# Fitting a nanobody to a charged face of ribonuclease H

Charged protein surfaces are awkward to bind. Their side chains are comfortable in water, and a partner that covers them has to repay the lost hydration with well-placed charges, hydrogen bonds or close nonpolar contact. That is the problem on this ribonuclease H from Fusobacteriales, where lysines and glutamates mingle with hydrophobic residues across strands, a helix and a loop.

The target sequence is: MEEILIYTDGACANNQSKNNRGGYGAILIYKGKEKEIYGGYRNTTNNRMELKAVIEALKSLKRKDIPVKIFSDSAYVVNGITIWINGWIAKGSAKKNPDLWLELYNLKKSFKNISFHKVKGHNGDEYNEIADKLAVKGSDMYDLEEDVEDKNARF

The starting binder, a 123-residue nanobody, is: QVQLQESGGGLVQAGGSLRLTCALSERNSSINRVGWFRQPPGKEREFVASLRWVVGIAHYTDSVKGRFTISRDNAENTLYLQMNSLKTEDTAVYYCAAEVPGLVDVFEYETYWGQGTQVTVSS

Structure prediction before any mutation:
């Protein structure tokens, strides 16, 4: 059975600073073909860009019936969607980044077979490096839009 | 719709160097990868080198590693192949190629080819 592999990464220089720059990157692999995705935002955080990378990669897929594996080096992303999410649903929202967690959860539910994994050794290192460079490229784009958080988003 | 035009081919003695240039017609194309292929006399077209357009990561076939370098300029519209320590077996028509995503499926690509430039390495 053929599957879609997705490697994601986020980057945010000066994560604690106002008017900082962040970027997200992903590489999607299916049947020997590859797709690169990247973009950037002003006034954002590392964790938001890590979430955005996954969200934008999943939004790019038109087919929801093909198995998908997401690889991320972000414990925040992986633990959030695999461990913490049910507690947040019961409470009504995630404590931080509720807008992006709501969006990711809804996207996850739309896929027939999707799983989330930590980045693996040597094989994962090359694709994770590509995703990292894409995130950096996204943060260096001209005329980045502001990352406007909806802190009131609820499940 | 990407047009590619190679230049820089010619006759060179073994051990010499040559730099191939590939001009791409449009800056705003969503290029995925670019690369160089070659067709030796009487043989099928074979992969030489590729470059991921956005991140600049290169790959090479084993026979050219350490001798050939793929790159592009800061203007982002020209692809190069620097060929050093040339051997007679490097004699071929060299083609540049660009991979652009198709309109229908995010994983479908169209490959656009240049017309080729002859490289002849004499002993």

All structures and binding effects described here are computed, and none is measured. Residues are numbered sequentially along each chain, without an antibody numbering scheme. Each round edits the parent, meaning the best nanobody so far. The first parent has no reliably predicted position on the target, so its contacts cannot be assigned.

## The three binding loops

Round 1 makes p.Tyr109Arg in CDR3, trading an aromatic ring with no known partner for a flexible positive side chain. The edit is predicted to be neutral, and the parent stays. The nanobody's placement remains uncertain, leaving no contacts to interpret.

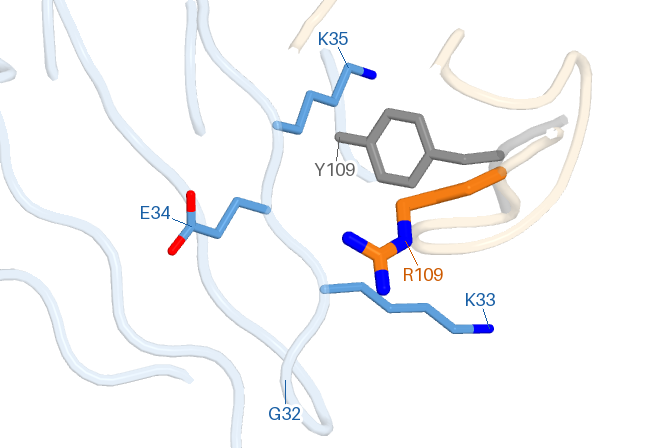
The p.Tyr109Arg edit near target Gly32, Lys33, Glu34 and Lys35, with the old side chain gray, the new one orange and target residues blue. In every panel, a dashed line is a polar contact in that particular model; the description keeps to bonds found in a majority of the models.

In round 2, p.Arg52Ile replaces a CDR2 arginine, also without assigned contacts, with a branched hydrocarbon. Computed binding goes down, and the edit is dropped. The charge or reach of arginine may matter, though neither design docks clearly enough to show how.

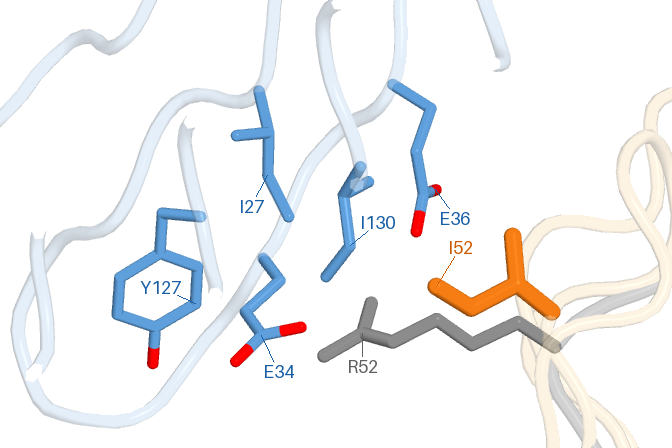
The p.Arg52Ile edit with target Ile27, Glu34, Glu36, Tyr127 and Ile130.

Round 3 tries p.Leu103Ile + p.Tyr109Phe, reshaping one unplaced CDR3 side chain and removing the hydroxyl from another. The pair is predicted to be tolerated, with no real gain, so the parent is unchanged. The binding mode is still unresolved.

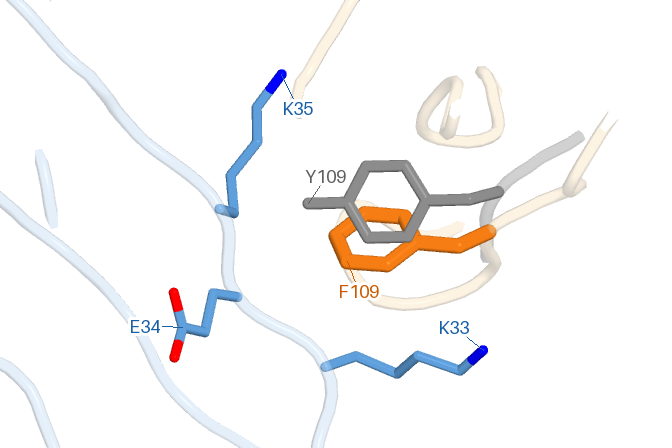
The p.Tyr109Phe edit beside target Lys33, Glu34 and Lys35.

Round 4 turns to CDR1 with p.Arg33Ala, cutting an arginine whose partners are unknown back to a methyl group. The predicted effect is negative. Arg33 stays in the nanobody, although no structure yet explains its value.

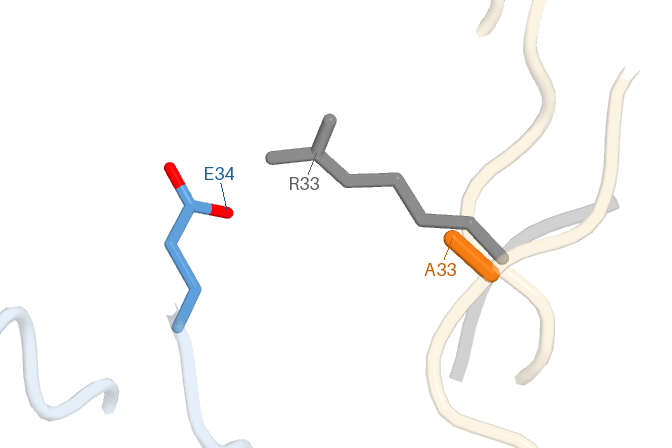
The p.Arg33Ala edit near target Glu34.

## CDR3 and the target strand

Round 5 combines p.Val106Leu + p.Tyr109Asn, lengthening one CDR3 side chain and making another small and polar. Neither old residue has an established contact. Computed binding goes up, and this design becomes the parent.

Now there is an interface to read. The binder's Leu106 rests against target Leu61. Its Asn109 lies along target Lys33, makes a hydrogen bond to that residue through its own backbone, and forms another with the backbone of target Glu34. Leucine may supply extra nonpolar reach, while an amide is well suited to pairing with a strand's backbone. Because the edits arrive together, neither can take the credit alone.

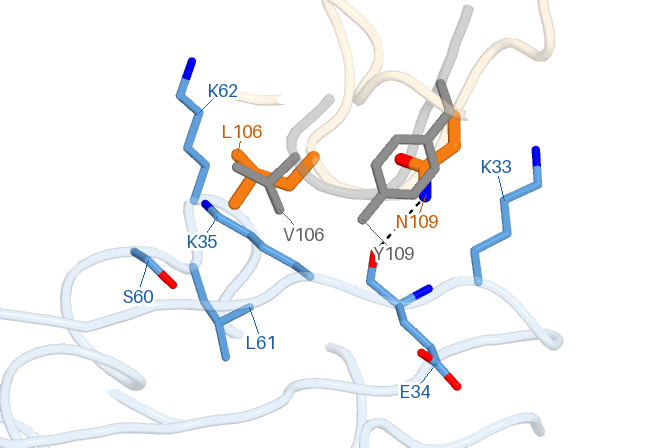
The p.Val106Leu + p.Tyr109Asn edits with target Lys33, Glu34, Lys35, Ser60, Leu61 and Lys62.

Round 6 repeats p.Arg33Ala on the new parent, where the arginine only grazes target Gly32 and Glu34. The edit is computed to be unfavorable and is discarded. With alanine, the nanobody no longer has a dependable placement. Such light contact hardly explains the loss, but the arginine may attract the glutamate from a distance or support its own loop.

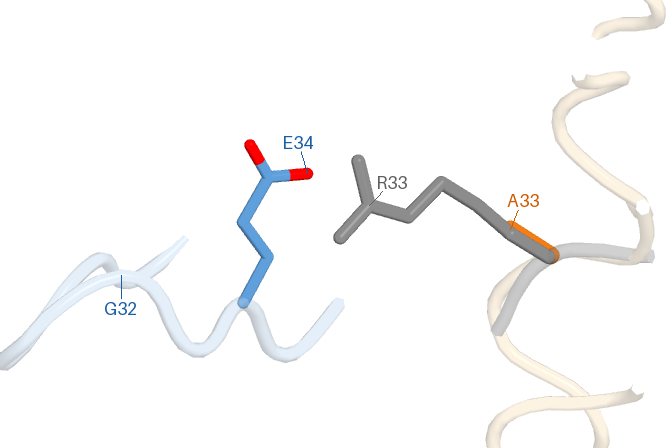
The p.Arg33Ala edit beside target Gly32 and Glu34.

Round 7 introduces p.Pro101Val at a CDR3 proline that has no persistent contact with the target. Computed binding is essentially unchanged, so the parent keeps its proline. Valine does reach target Lys35, but the added contact may be too minor to matter, or may be offset by a looser loop.

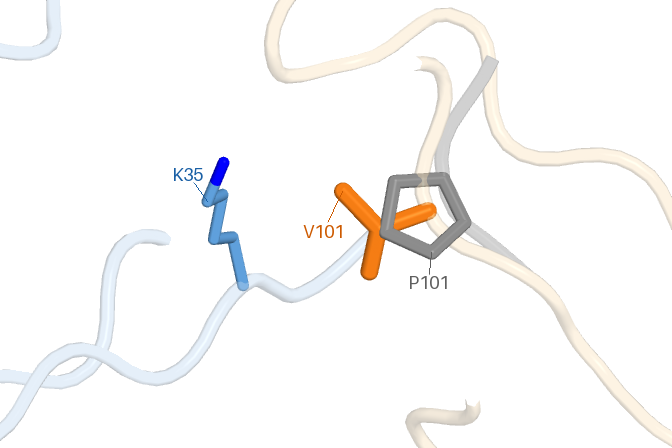
The p.Pro101Val edit next to target Lys35.

## Around target Glu34 and Glu36

Round 8 makes p.Arg52Leu. In the parent, this arginine forms salt bridges with target Glu34 and Glu36 and leans on target Ile130. The edit is predicted to be severely damaging and is rejected. No clear docking arrangement survives. Leucine could in principle suit the isoleucine, but it offers nothing to the carboxylates, which probably also explains round 2.

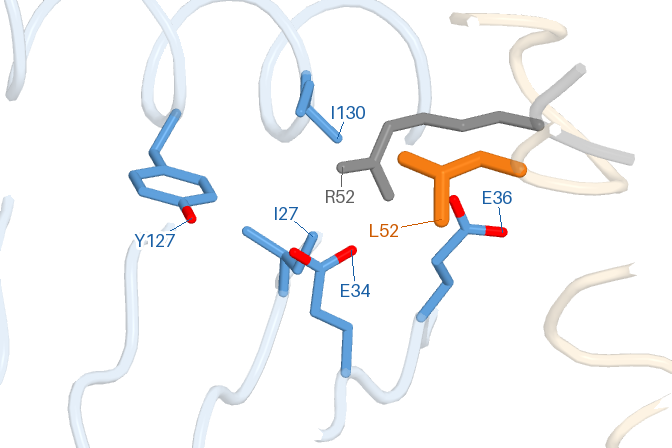
The p.Arg52Leu edit among target Ile27, Glu34, Glu36, Tyr127 and Ile130.

Round 9 changes neighboring CDR1 residues with p.Asn32Leu + p.Arg33Pro. The asparagine hydrogen-bonds to the backbone of target Glu34, and the arginine brushes target Gly32 and Glu34. Computed binding goes down sharply, and the parent stands. The variant cannot be placed with confidence. It gives up a hydrogen bond and a charge while gaining a backbone constraint, and this round cannot separate those effects.

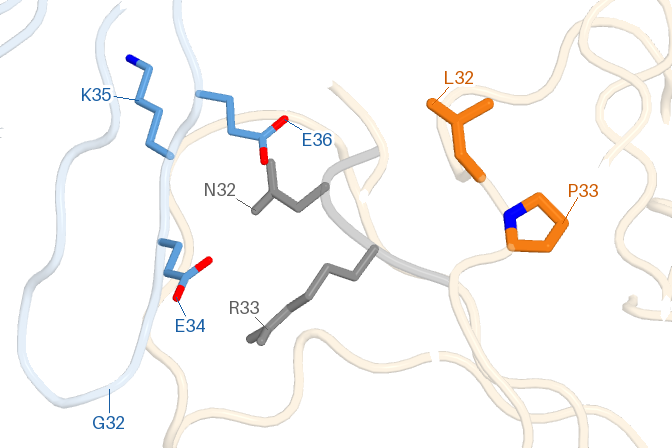
The p.Asn32Leu + p.Arg33Pro variant laid onto the earlier design's pose, with target Gly32, Glu34, Lys35 and Glu36.

In round 10, the edits are p.Arg33Pro + p.Leu103Glu. The arginine has the same glancing contacts, while the CDR3 leucine has no regular partner on the target. The pair is predicted to be strongly deleterious and is set aside. Again the placement becomes uncertain. Proline is the shared suspect in this round and the previous one, since it removes the charge and restricts the backbone, but it is not tested alone.

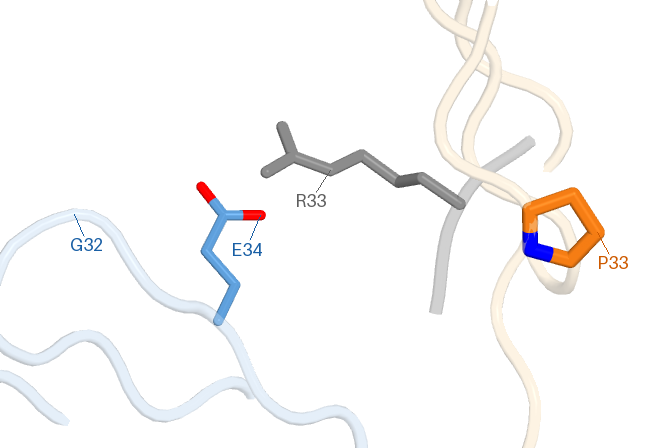
The p.Arg33Pro edit near target Gly32 and Glu34.

Round 11 puts a ring at the CDR2 position with p.Arg52Tyr, replacing the side chain that bridges target Glu34 and Glu36 and touches target Ile130. The predicted effect is negative, so arginine remains. The tyrosine variant has no well-defined binding mode. Bulk and a hydrogen-bonding hydroxyl apparently do not make up for the positive charge that isoleucine and leucine also lack.

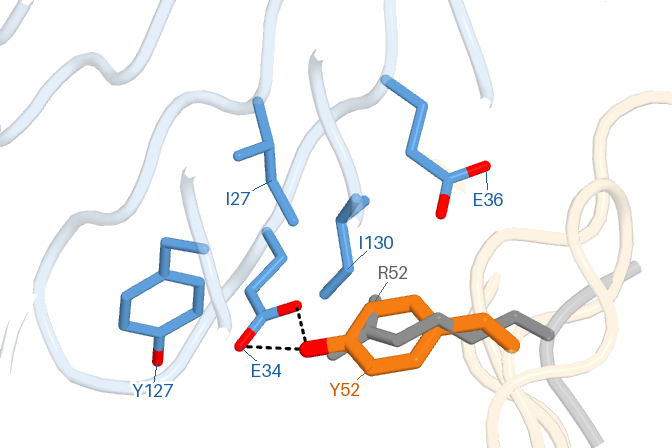
The p.Arg52Tyr edit with target Ile27, Glu34, Glu36, Tyr127 and Ile130.

## CDR3 and CDR1 along the charged surface

Round 12 tests p.Val104Asp, putting a negative charge in place of a CDR3 valine that makes no lasting target contact. The edit is predicted to be advantageous and joins the parent. Aspartate makes no lasting contact either, so the interface does not explain the gain. Better hydration, a shift in loop shape or distant attraction to the target's lysines are all possible.

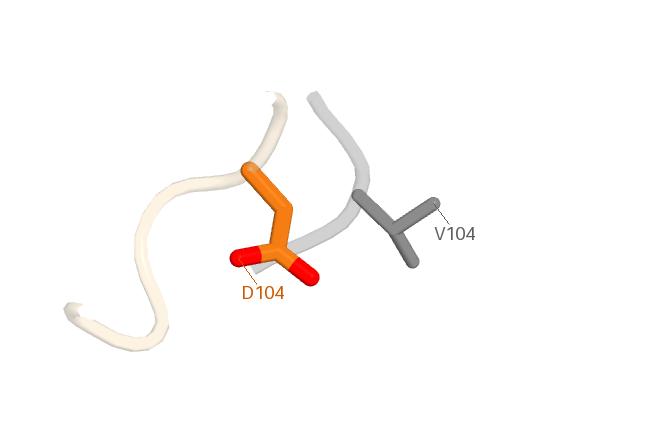
The p.Val104Asp edit, with no target residue close enough to be drawn.

Round 13 tries p.Asn32Leu by itself, replacing the amide that hydrogen-bonds to the backbone of target Glu34. Computed binding goes up by a large margin, and the edit is carried forward.

The binder's Leu32 now nestles against target Glu34 and Glu36. Glutamate has nonpolar methylene groups beneath its charged tip, and covering these plausibly outweighs the lost hydrogen bond. The result also points toward proline as the trouble in round 9, although the parent has since gained Asp104.

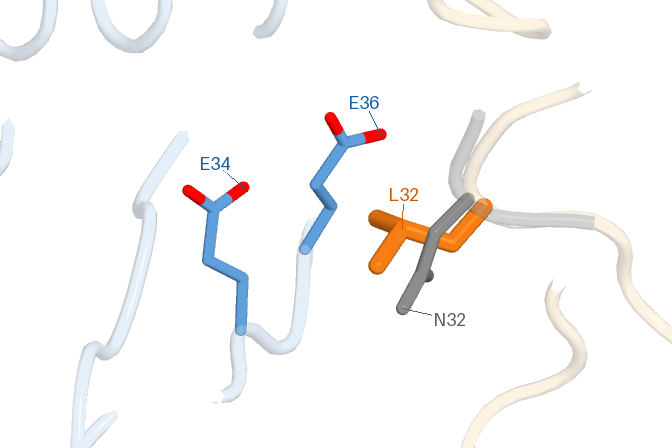
The p.Asn32Leu edit against target Glu34 and Glu36.

Round 14 pairs p.Arg33Asp + p.Asp104Glu. In this parent, the arginine makes a salt bridge with target Glu34, and the aspartate lightly contacts target Lys35. The combination is computed to be highly unfavorable and is not kept. The model can no longer settle the nanobody on the target. Repulsion between the binder's Asp33 and target Glu34 is a likely cause, in line with the other losses of Arg33, but the longer acid at position 104 may contribute.

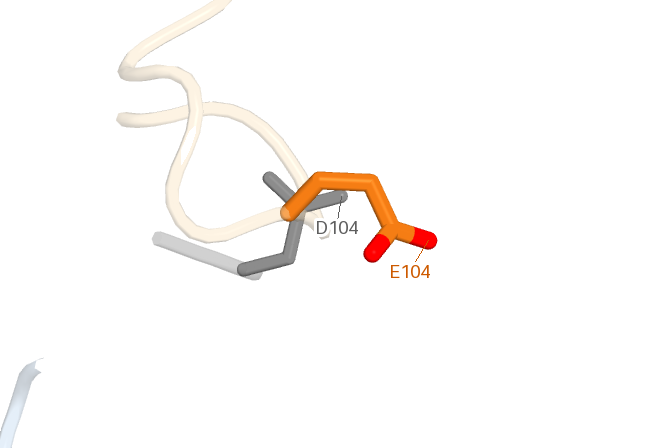
The p.Asp104Glu edit, with no target residue near enough to appear.

Round 15 makes p.Glu99Leu at the base of CDR3, where the glutamate just reaches target Lys33. Computed binding goes down, and the parent is retained. Leucine finds no consistent partner on the target. The glutamate may offer a weak attraction to the lysine or help organize the loop.

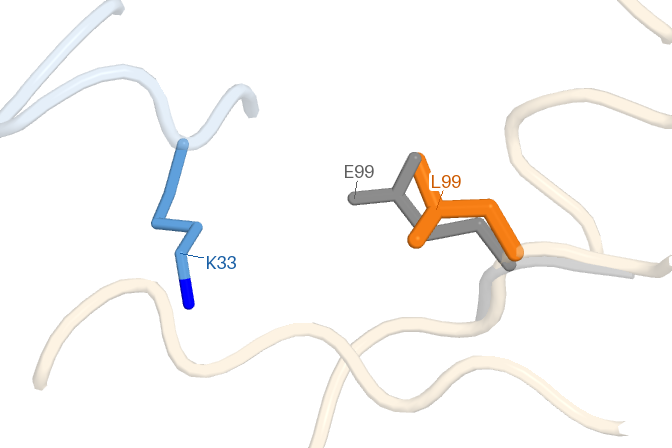
The p.Glu99Leu edit near target Lys33.

## The assembled interface

The best design overall comes from round 13 and carries p.Asn32Leu + p.Val104Asp + p.Val106Leu + p.Tyr109Asn. Its predicted binding is far better than that of the starting nanobody, and its interface is modelled with confidence.

Its sequence is: QVQLQESGGGLVQAGGSLRLTCALSERNSSILRVGWFRQPPGKEREFVASLRWVVGIAHYTDSVKGRFTISRDNAENTLYLQMNSLKTEDTAVYYCAAEVPGLDDLFENETYWGQGTQVTVSS

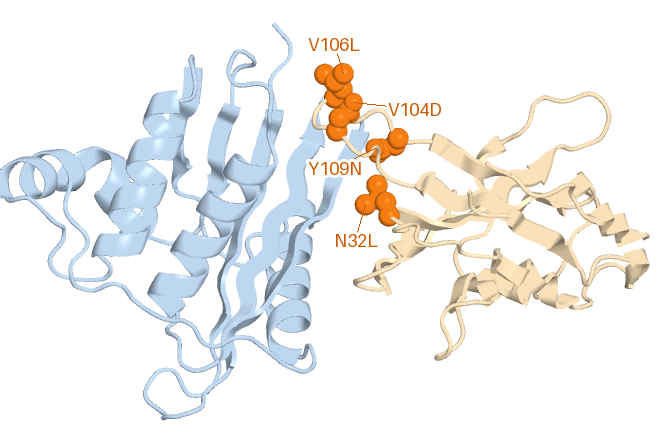
The whole final complex, with the target pale blue, the binder pale orange and side chains that differ from the start shown as orange spheres.

## What this surface asks of a binder

The predictions favor meeting target Glu34 and Glu36 with both positive charge and nonpolar contact. The binder's Arg52 forms salt bridges with both, Arg33 pairs with Glu34, and Leu32 lies against both.

In CDR3, they favor the small amide of Asn109, which bonds to the backbone of target Glu34, together with the hydrophobic Leu106, which ends up against target Arg63. They also prefer aspartate to valine at binder position 104, and glutamate to leucine at 99, despite little direct contact.

Several unedited residues complete the modelled interface, so their preferences are untested. The binder's Phe107 spreads across the target strands and Leu61, and its Asp105 hydrogen-bonds to the backbone of target Lys62 and Arg63. In CDR2, the nonpolar Val54, Val55 and Ile57 together cover target Tyr38, Lys133, Leu134 and Lys137, while His59 hydrogen-bonds to target Glu126.

The clearest thing to avoid is losing either binder arginine. Isoleucine, leucine and tyrosine at position 52 all lower predicted binding, as does alanine at 33, and so does every combination that puts proline or aspartate at 33. On this surface, the predictions favor adding hydrophobic contact alongside the salt bridges while leaving those bridges intact.